A helix that lies across a β-sheet has to cope with mixed chemistry. On our target, a DUF6303 family protein from Streptomyces, greasy and aromatic side chains sit beside polar ones, and acidic loops border the strands. A binder must cover the oily patches without leaving polar groups short of partners.

The target sequence: MNARTLTAQFSSNGGAWRLYVVVPGAPDWPAFRWESTDSVPAVAERRAVLAALGFEPLAGAEWSWTEDSQDPDDDSTPPVLIAALPVREAVPV

The starting design, an 87-residue helical minibinder: MKKVLSASEALDAIIEFLMKEANNPEDRSDVQKLIAKAAAIREKFKTKDYKIAKKIYKKLIKELEKYIKDKNLKISEKIMMILSLSN

A model of the two together, with the target as the first chain:
């Protein structure tokens, strides 16, 4: 059984963490948003959310972190932190 | 005058291009970072902060141009148009 590989992303927006699955061409992406919290949602919690959205990580995959500029013209602004994970649609049993 | 893509259409085209490149294990990590940035920008355009979103988009386009050039990639007419409109 084969499902296409997609990318799940996990990032903070205005102090709240979001997890969404990138589906190019779709107007809305499967998503979940945590309420504001003082800690980063754990990997196990992110995995549970992915499963609830109908996705699973590829075998052996780990979250990969990157940063982007919040304002490219101002080095003093905090970076935007984004984690990505390769996923596939969960196979129904 | 060439056809103009919306920001959402341009970002979706970029993400689709990058997802195809992510199937190459040699480039996977670098490509995943570009996908992550492109997707974040697409979400940022939904928040109506168009000034910041446009700045980050221009930065992404420069990074994408560098990646394409460094890897000597063939690109579609749509991707060429997207790159040219950001200059």
């Amino acid at each position: 059984m084969n499902a296409r590989t997609l990318t799940a992303q996990f990032s903070s927006n205005g102090g709240a963490w979001r997890l969404y699955v990138v589906v190019p061409g779709a107007p809305d992406w499967p998503a979940f948003r945590w309420e504001s919290t003082d800690s980063v949602p754990a990997v196990a919690e992110r995995r549970a959310v992915l499963a609830a959205l109908g996705f699973e990580p590829l075998a052996g995959a780990e979250w990969s972190w990157t940063e982007d500029s919040q304002d490219p013209d101002d080095d003093s602004t905090p970076p935007v932190l984004i984690a990505a994970l390769p996923v596939r649609e969960a196979v129904p049993v | 005058m060439k056809k103009v893509l919306s920001a959402s259409e341009a970002l979706d085209a970029i993400i689709e291009f990058l997802m195809k490149e992510a199937n190459n294990p040699e480039d996977r990590s670098d490509v995943q970072k570009l996908i992550a940035k492109a997707a974040a920008i697409r979400e940022k355009f939904k928040t109506k902060d168009y000034k910041i979103a446009k700045k980050i988009y221009k930065k992404l386009i420069k990074e994408l141009e560098k990646y394409i050039k460094d890897k000597n990639l063939k690109i579609s007419e749509k991707i060429m148009m997207i790159l040219s409109l950001s200059n």

The binder's second helix lies along the target's strands, while its third faces the acidic stretch from target D68 to D73. Every structure here is a computed prediction, and every outcome is an assessment of that modelled interface, with nothing measured. Each round mutates the binder and compares the result with the parent sequence, the best design so far.

Round one makes A39K, which comes out far behind in the prediction. The binder's small A39, on the second helix, rests against target V22 and W29. With lysine there, the complex cannot be modelled reliably. A long, charged side chain probably fits poorly against this hydrophobic pair.

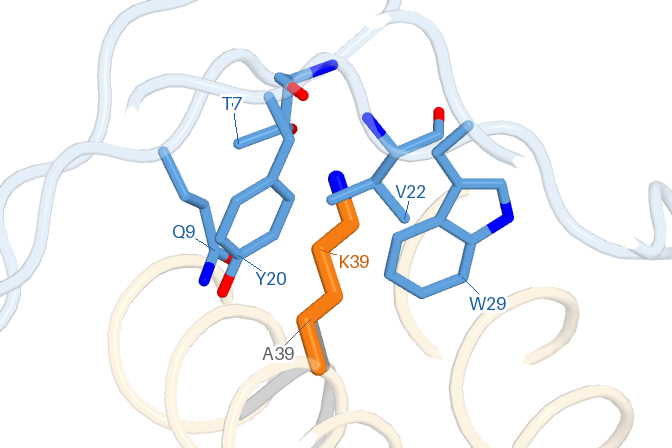
A39K laid onto the parent's pose near target Q9, V22 and W29, with the old side chain gray, the new one orange and target residues blue. In every panel, a dashed line is a polar contact in that particular model; some don't hold up in repeat predictions, and the text doesn't count them.

Round two tries A39R, and predicted binding is much weaker. Again no dependable pose emerges. Arginine can stack on tryptophan, but it shares lysine's length and charge, and the space beside target V22 and W29 seems to suit neither.

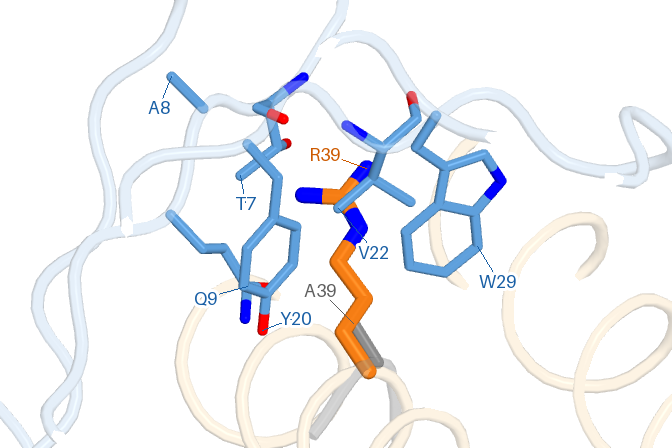
A39R laid onto the parent's pose near target Q9, V22 and W29.

Round three combines R28M, A36T and R42S on the second helix, and the prediction is about level. Binder T36 keeps alanine's backbone hydrogen bond to target Q9 and adds packing there. S42 still touches target W29 but loses arginine's hydrogen bond to the backbone of target A26, while M28 has no stable contact. Small gains and losses may cancel, and the parent stays.

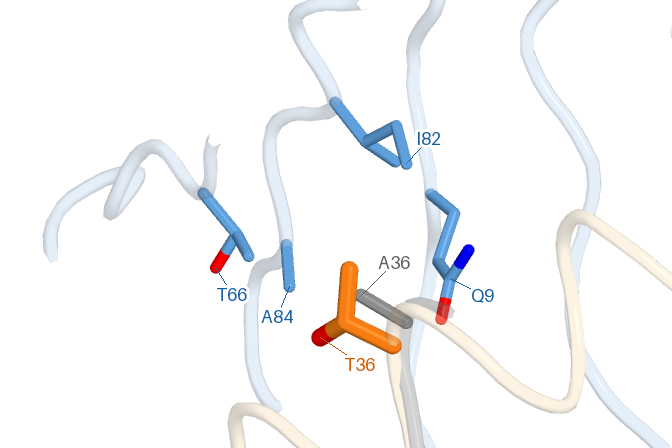
A36T with target Q9, T66 and I82.

I35H, in round four, falls far behind in the prediction. Binder I35 only grazes target T7 and Q9, yet the histidine variant has no trustworthy placement. Such light contacts do not explain so large an effect.

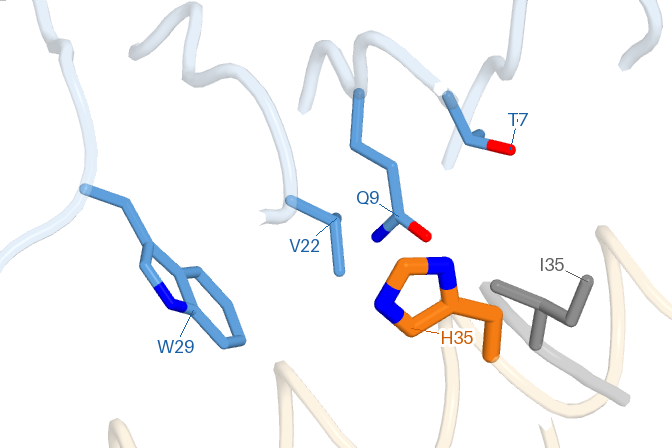
I35H laid onto the parent's pose near target T7 and Q9.

Round five pairs A36L with K37E, giving much weaker predicted binding and an uncertain pose. Binder A36 sits close against target Q9 and I82, where leucine may be too large. K37 lies on target D68, so glutamate would put acid beside acid. Either could be responsible.

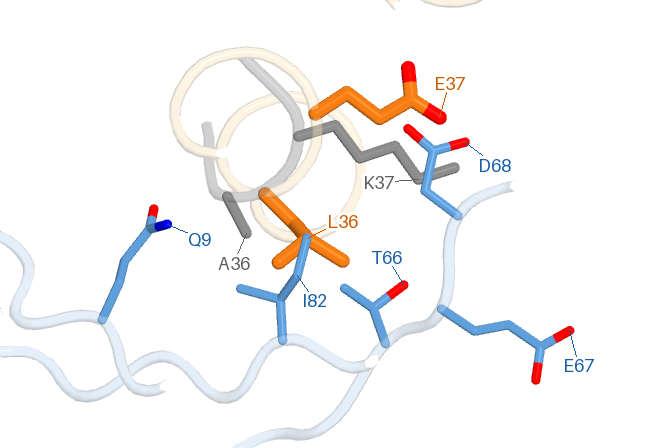
A36L and K37E laid onto the parent's pose near target Q9, D68 and I82.

Round six makes A40H, which comes out ahead in the prediction. The binder's alanine, on the second helix, hardly reaches target Q9, Y20 and I82. Histidine extends far enough to pack against target V80 and I82, plausibly filling unused space with a ring that also tolerates polar neighbours. A40H joins the parent sequence.

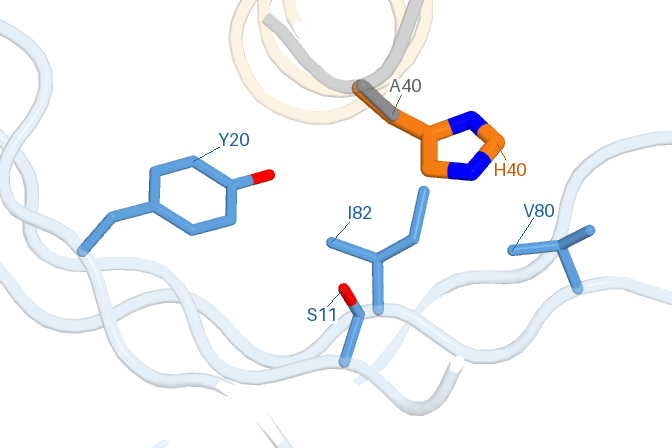
A40H with target S11, Y20, V80 and I82.

With K55E in round seven, predicted binding is much weaker. Binder K55, on the third helix, forms salt bridges with target D71 and D73. Glutamate still touches target P72, but loses those bridges and brings a negative charge near D73. Turning attraction into repulsion is the likely cost.

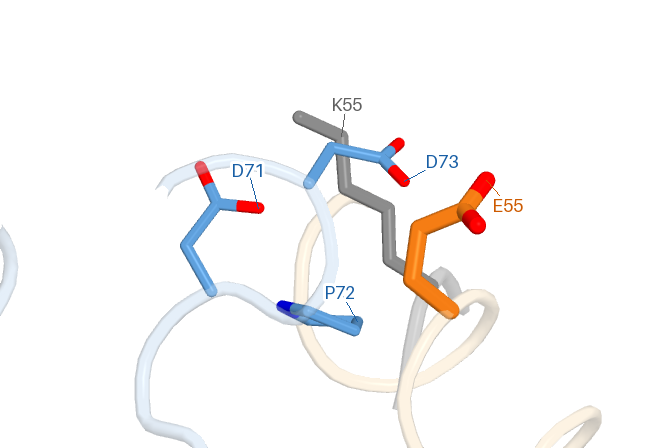
K55E with target D71, P72 and D73.

Round eight brings A13I, A39N and R42I, and the variant lands far behind in the prediction. Binder position 13 has no lasting target contact before or after. N39 trades alanine's packing on target V22 and W29 for a hydrogen bond to target Q9. I42 stays on W29 but cannot make arginine's hydrogen bond to the target backbone, and the binder's first helix loses contacts too. The blame cannot be assigned to one mutation.

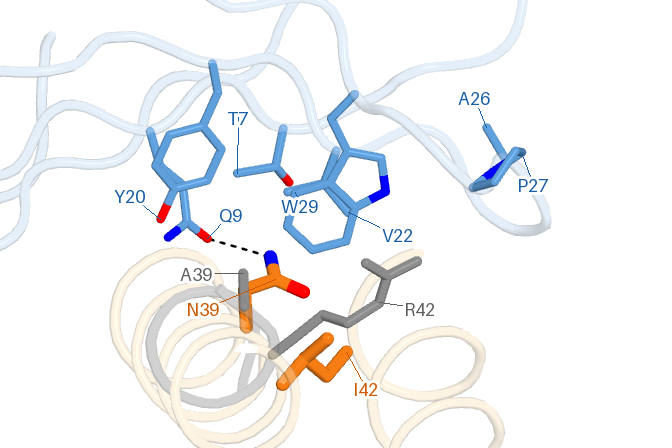
A39N and R42I with target Q9, V22, A26 and W29.

Round nine combines A39N, E43F and K46Q, and predicted binding is stronger. Binder N39 hydrogen-bonds to target Q9 while still touching V22. F43 gives up glutamate's salt bridge with target R18 but spreads its ring across R18, Y20, W29 and A31, a largely aromatic patch that should suit it. Q46 packs against target D28 and W29, shedding both lysine's salt bridge with D28 and its like-charge approach to R18.

The same first-helix contacts disappear as in round eight, so neither their loss nor A39N is enough to sink a design. All three mutations are carried forward and share the credit.

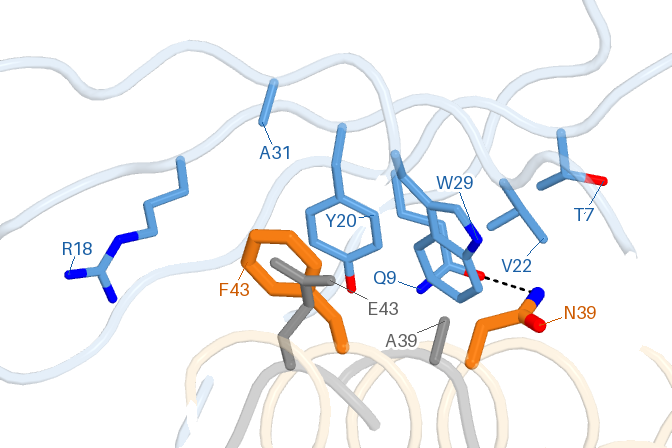
A39N and E43F with target Q9, R18, Y20, V22, W29 and A31.

F43I, Q46L and I56F make up round ten and come out behind in the prediction. Binder I43 no longer reaches target A31, and L46 keeps target W29 but lets go of D28. On the third helix, F56 gains packing against target D68 and P72, which apparently does not offset the thinner coverage around W29.

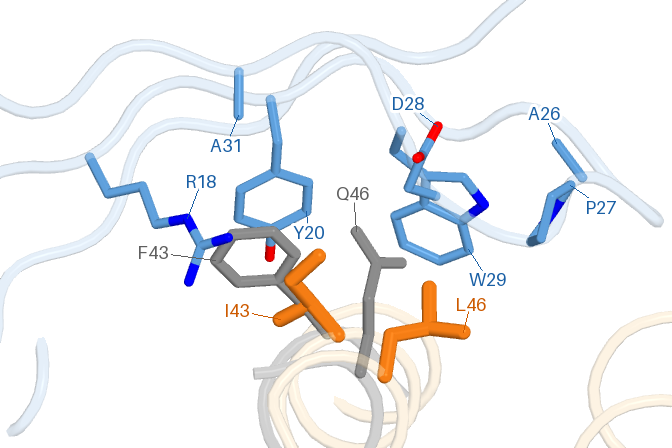
F43I and Q46L with target R18, Y20, D28, W29 and A31.

Round eleven tests K37A with F43W, and predicted binding drops sharply. Binder A37 only brushes target D68, where lysine offered both contact and a complementary charge. W43 covers target Y20, W29 and A31 but loses R18. A larger ring need not fit better, though the missing lysine may matter as much.

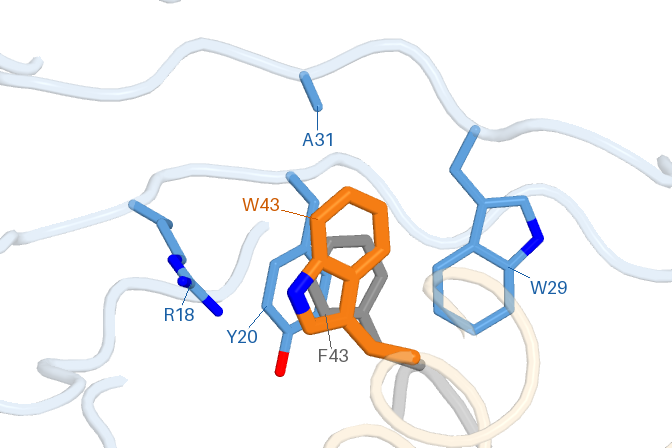
F43W with target R18, Y20, W29 and A31.

In round twelve, K33R, F43M and D49F finish far behind in the prediction, with no credible pose. The mutations alter the binder lysine that rests on target T66, the ring over target Y20 and W29, and a loop residue near target N13. Flexible methionine may be a poor substitute for a flat ring, but the cause is unresolved.

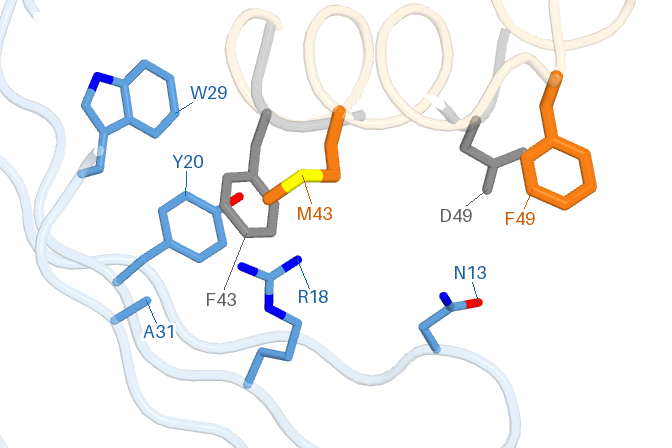
F43M and D49F with target N13, R18, Y20 and W29.

Round thirteen makes E65T, and predicted binding is essentially unchanged. Neither side chain at this third-helix position makes a persistent contact with the target, which fits the outcome. The parent keeps E65.

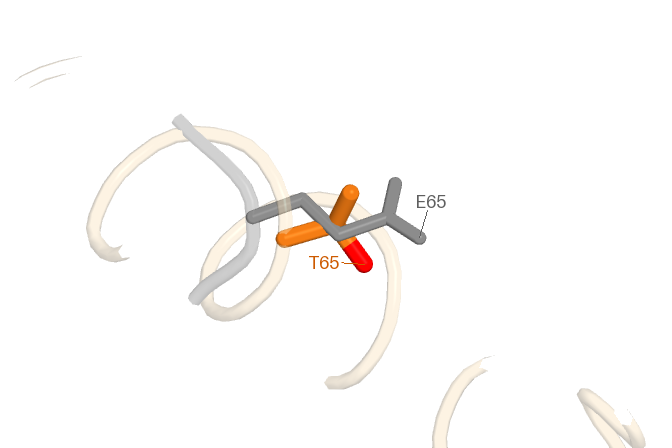
E65T, with no target residue close enough to be drawn.

N39T, H40F and R42L, in round fourteen, give much weaker predicted binding. Binder T39 preserves the hydrogen bond to target Q9, and L42 stays on target W29. F40, however, touches target V80 without I82. The pose shifts, and the binder loses the A36 backbone bond to Q9 along with contacts to target D68 and A31. Together, these greasier side chains seem to unseat the second helix.

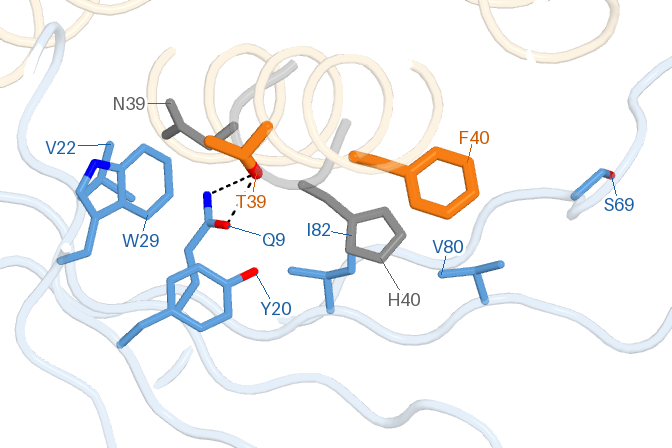
N39T and H40F with target Q9, V22, W29, V80 and I82.

Round fifteen introduces N39W, F43E and K55L, and the design trails far behind in the prediction. The binder adopts a different pose, with W39 on target Y20 and W29 and its bond to Q9 gone. E43 regains a salt bridge to target R18 but loses the ring's broad packing, and L55 leaves the target's acidic loop. With so many anchors changed, no single cause stands out.

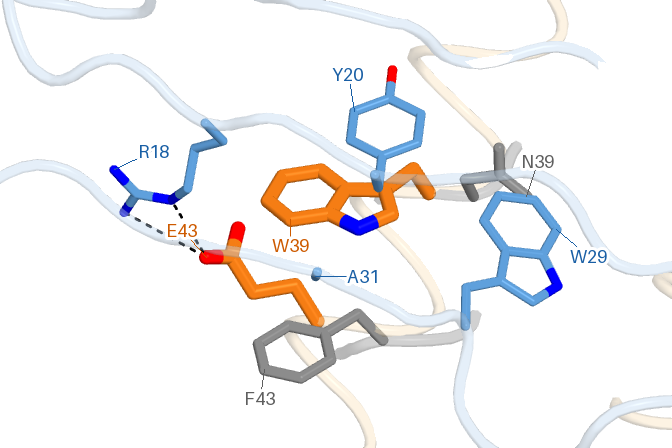
N39W and F43E with target R18, Y20 and W29, the old binder laid onto the new pose.

Round sixteen pairs N39Q with K44H. Predicted binding is far weaker, and the placement is unreliable. Glutamine carries asparagine's amide one carbon further out, perhaps too far for the space beside target Q9 and V22. That would fit the earlier long side chains at binder position 39, but K44H, near target N13, could also contribute.

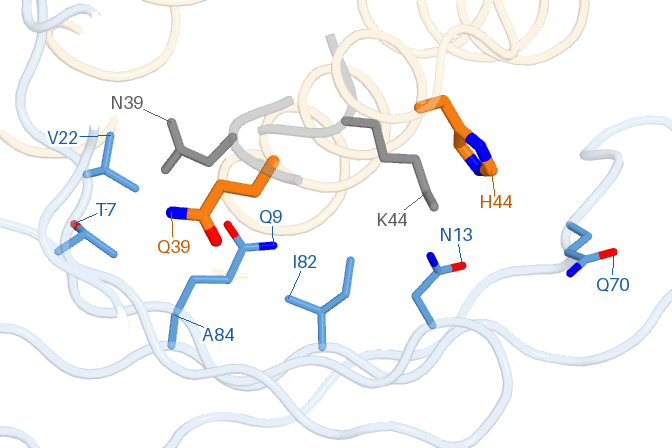
N39Q and K44H with target Q9, N13 and V22.

Round seventeen makes K44L and D49E, which come out ahead in the prediction. In the binder's loop, D49 merely skims target N13, whereas the longer E49 forms a salt bridge with target R18. L44 touches little, but removing a positive charge near R18 may help.

Elsewhere, binder K37 gains a salt bridge to target D68 and H40 a hydrogen bond to target S11, while K55 lets go of target P72 and D73. Both mutations enter the parent sequence, their separate effects unknown.

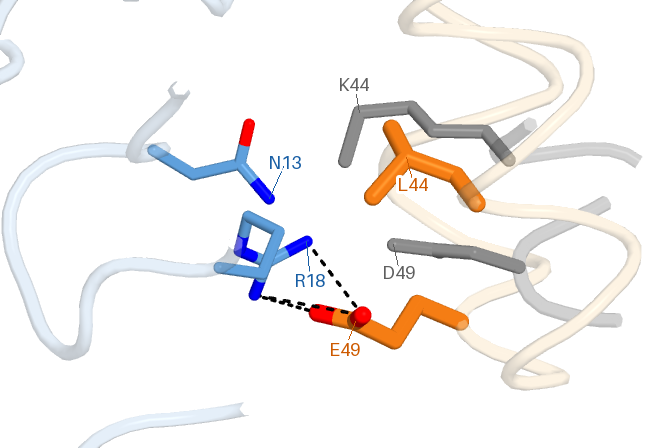
D49E and K44L with target N13 and R18.

F43V, in round eighteen, leaves predicted binding much weaker. Valine still touches target R18, Y20 and W29 but falls short of A31, as isoleucine did, and binder K37 loses its salt bridge to target D68. This lone mutation shows that position 43 matters in its own right, probably because a small branched side chain cannot cover what the ring does.

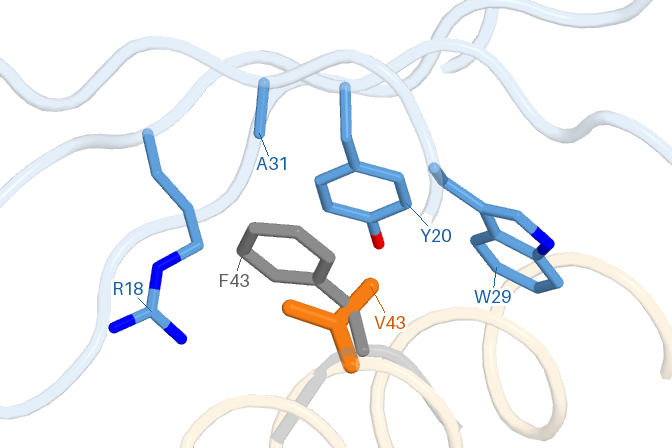
F43V with target R18, Y20, W29 and A31.

Round nineteen tries A36T, I52L and I56M, and the prediction comes out about even. Binder T36 keeps the backbone bond to target Q9 and adds contact with I82. L52 sits on target N13 and Q70 just as isoleucine does, and M56 reaches target D68 and V80. Binder K33 and H40 lose some packing, possibly offsetting these gains, and the parent stands.

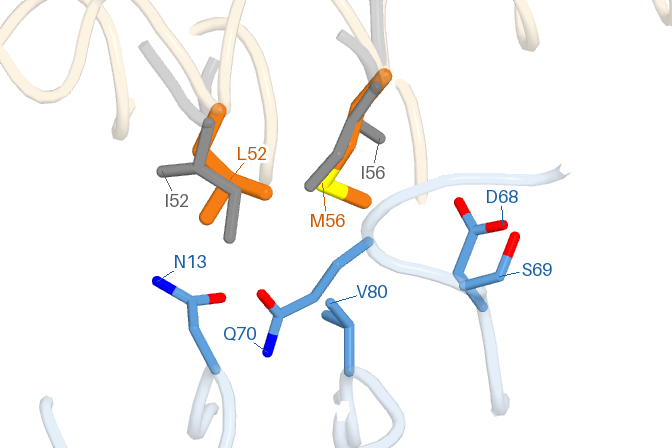
I56M and I52L with target N13, D68, Q70 and V80.

The best design is therefore the one from round seventeen, carrying A39N, A40H, E43F, K44L, K46Q and D49E. It comes out far ahead of the start in the prediction, and its interface is modelled with confidence.

Its sequence: MKKVLSASEALDAIIEFLMKEANNPEDRSDVQKLIAKANHIRFLFQTKEYKIAKKIYKKLIKELEKYIKDKNLKISEKIMMILSLSN

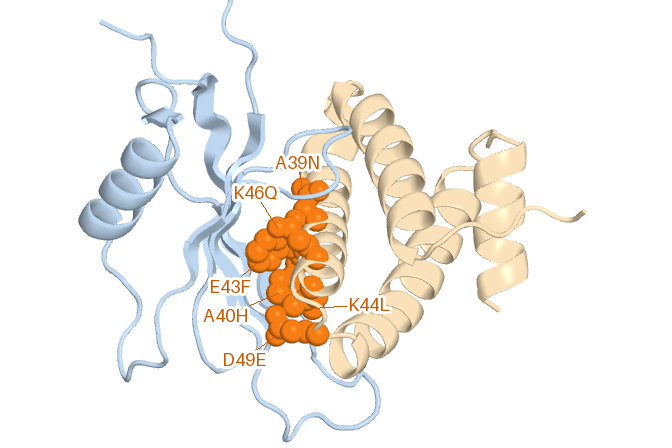
The whole final complex, with the target pale blue, the binder pale orange and side chains that differ from the start as orange spheres.

For this target, the predictions favor an interface carried by the binder's second helix. They favor phenylalanine at binder position 43, spanning target R18, Y20, W29 and A31, and histidine at 40, which packs on target V80 and I82 while hydrogen-bonding to S11 and N13. Position 39 suits a compact side chain, such as asparagine bonded to target Q9. Position 36 accepts alanine or threonine, with its backbone also bonded to Q9. Around target W29, the best design uses binder R42 and Q46, which both pack and reach the target's backbone.

At the edges, the predictions favor complementary charges: binder K37 and K59 facing target D68, K55 facing target D71, and E49 reaching target R18, with an uncharged residue at binder position 44. They disfavor long or bulky side chains at 39, histidine at 35, small branched replacements for F43, and new acids facing the target's acidic stretch.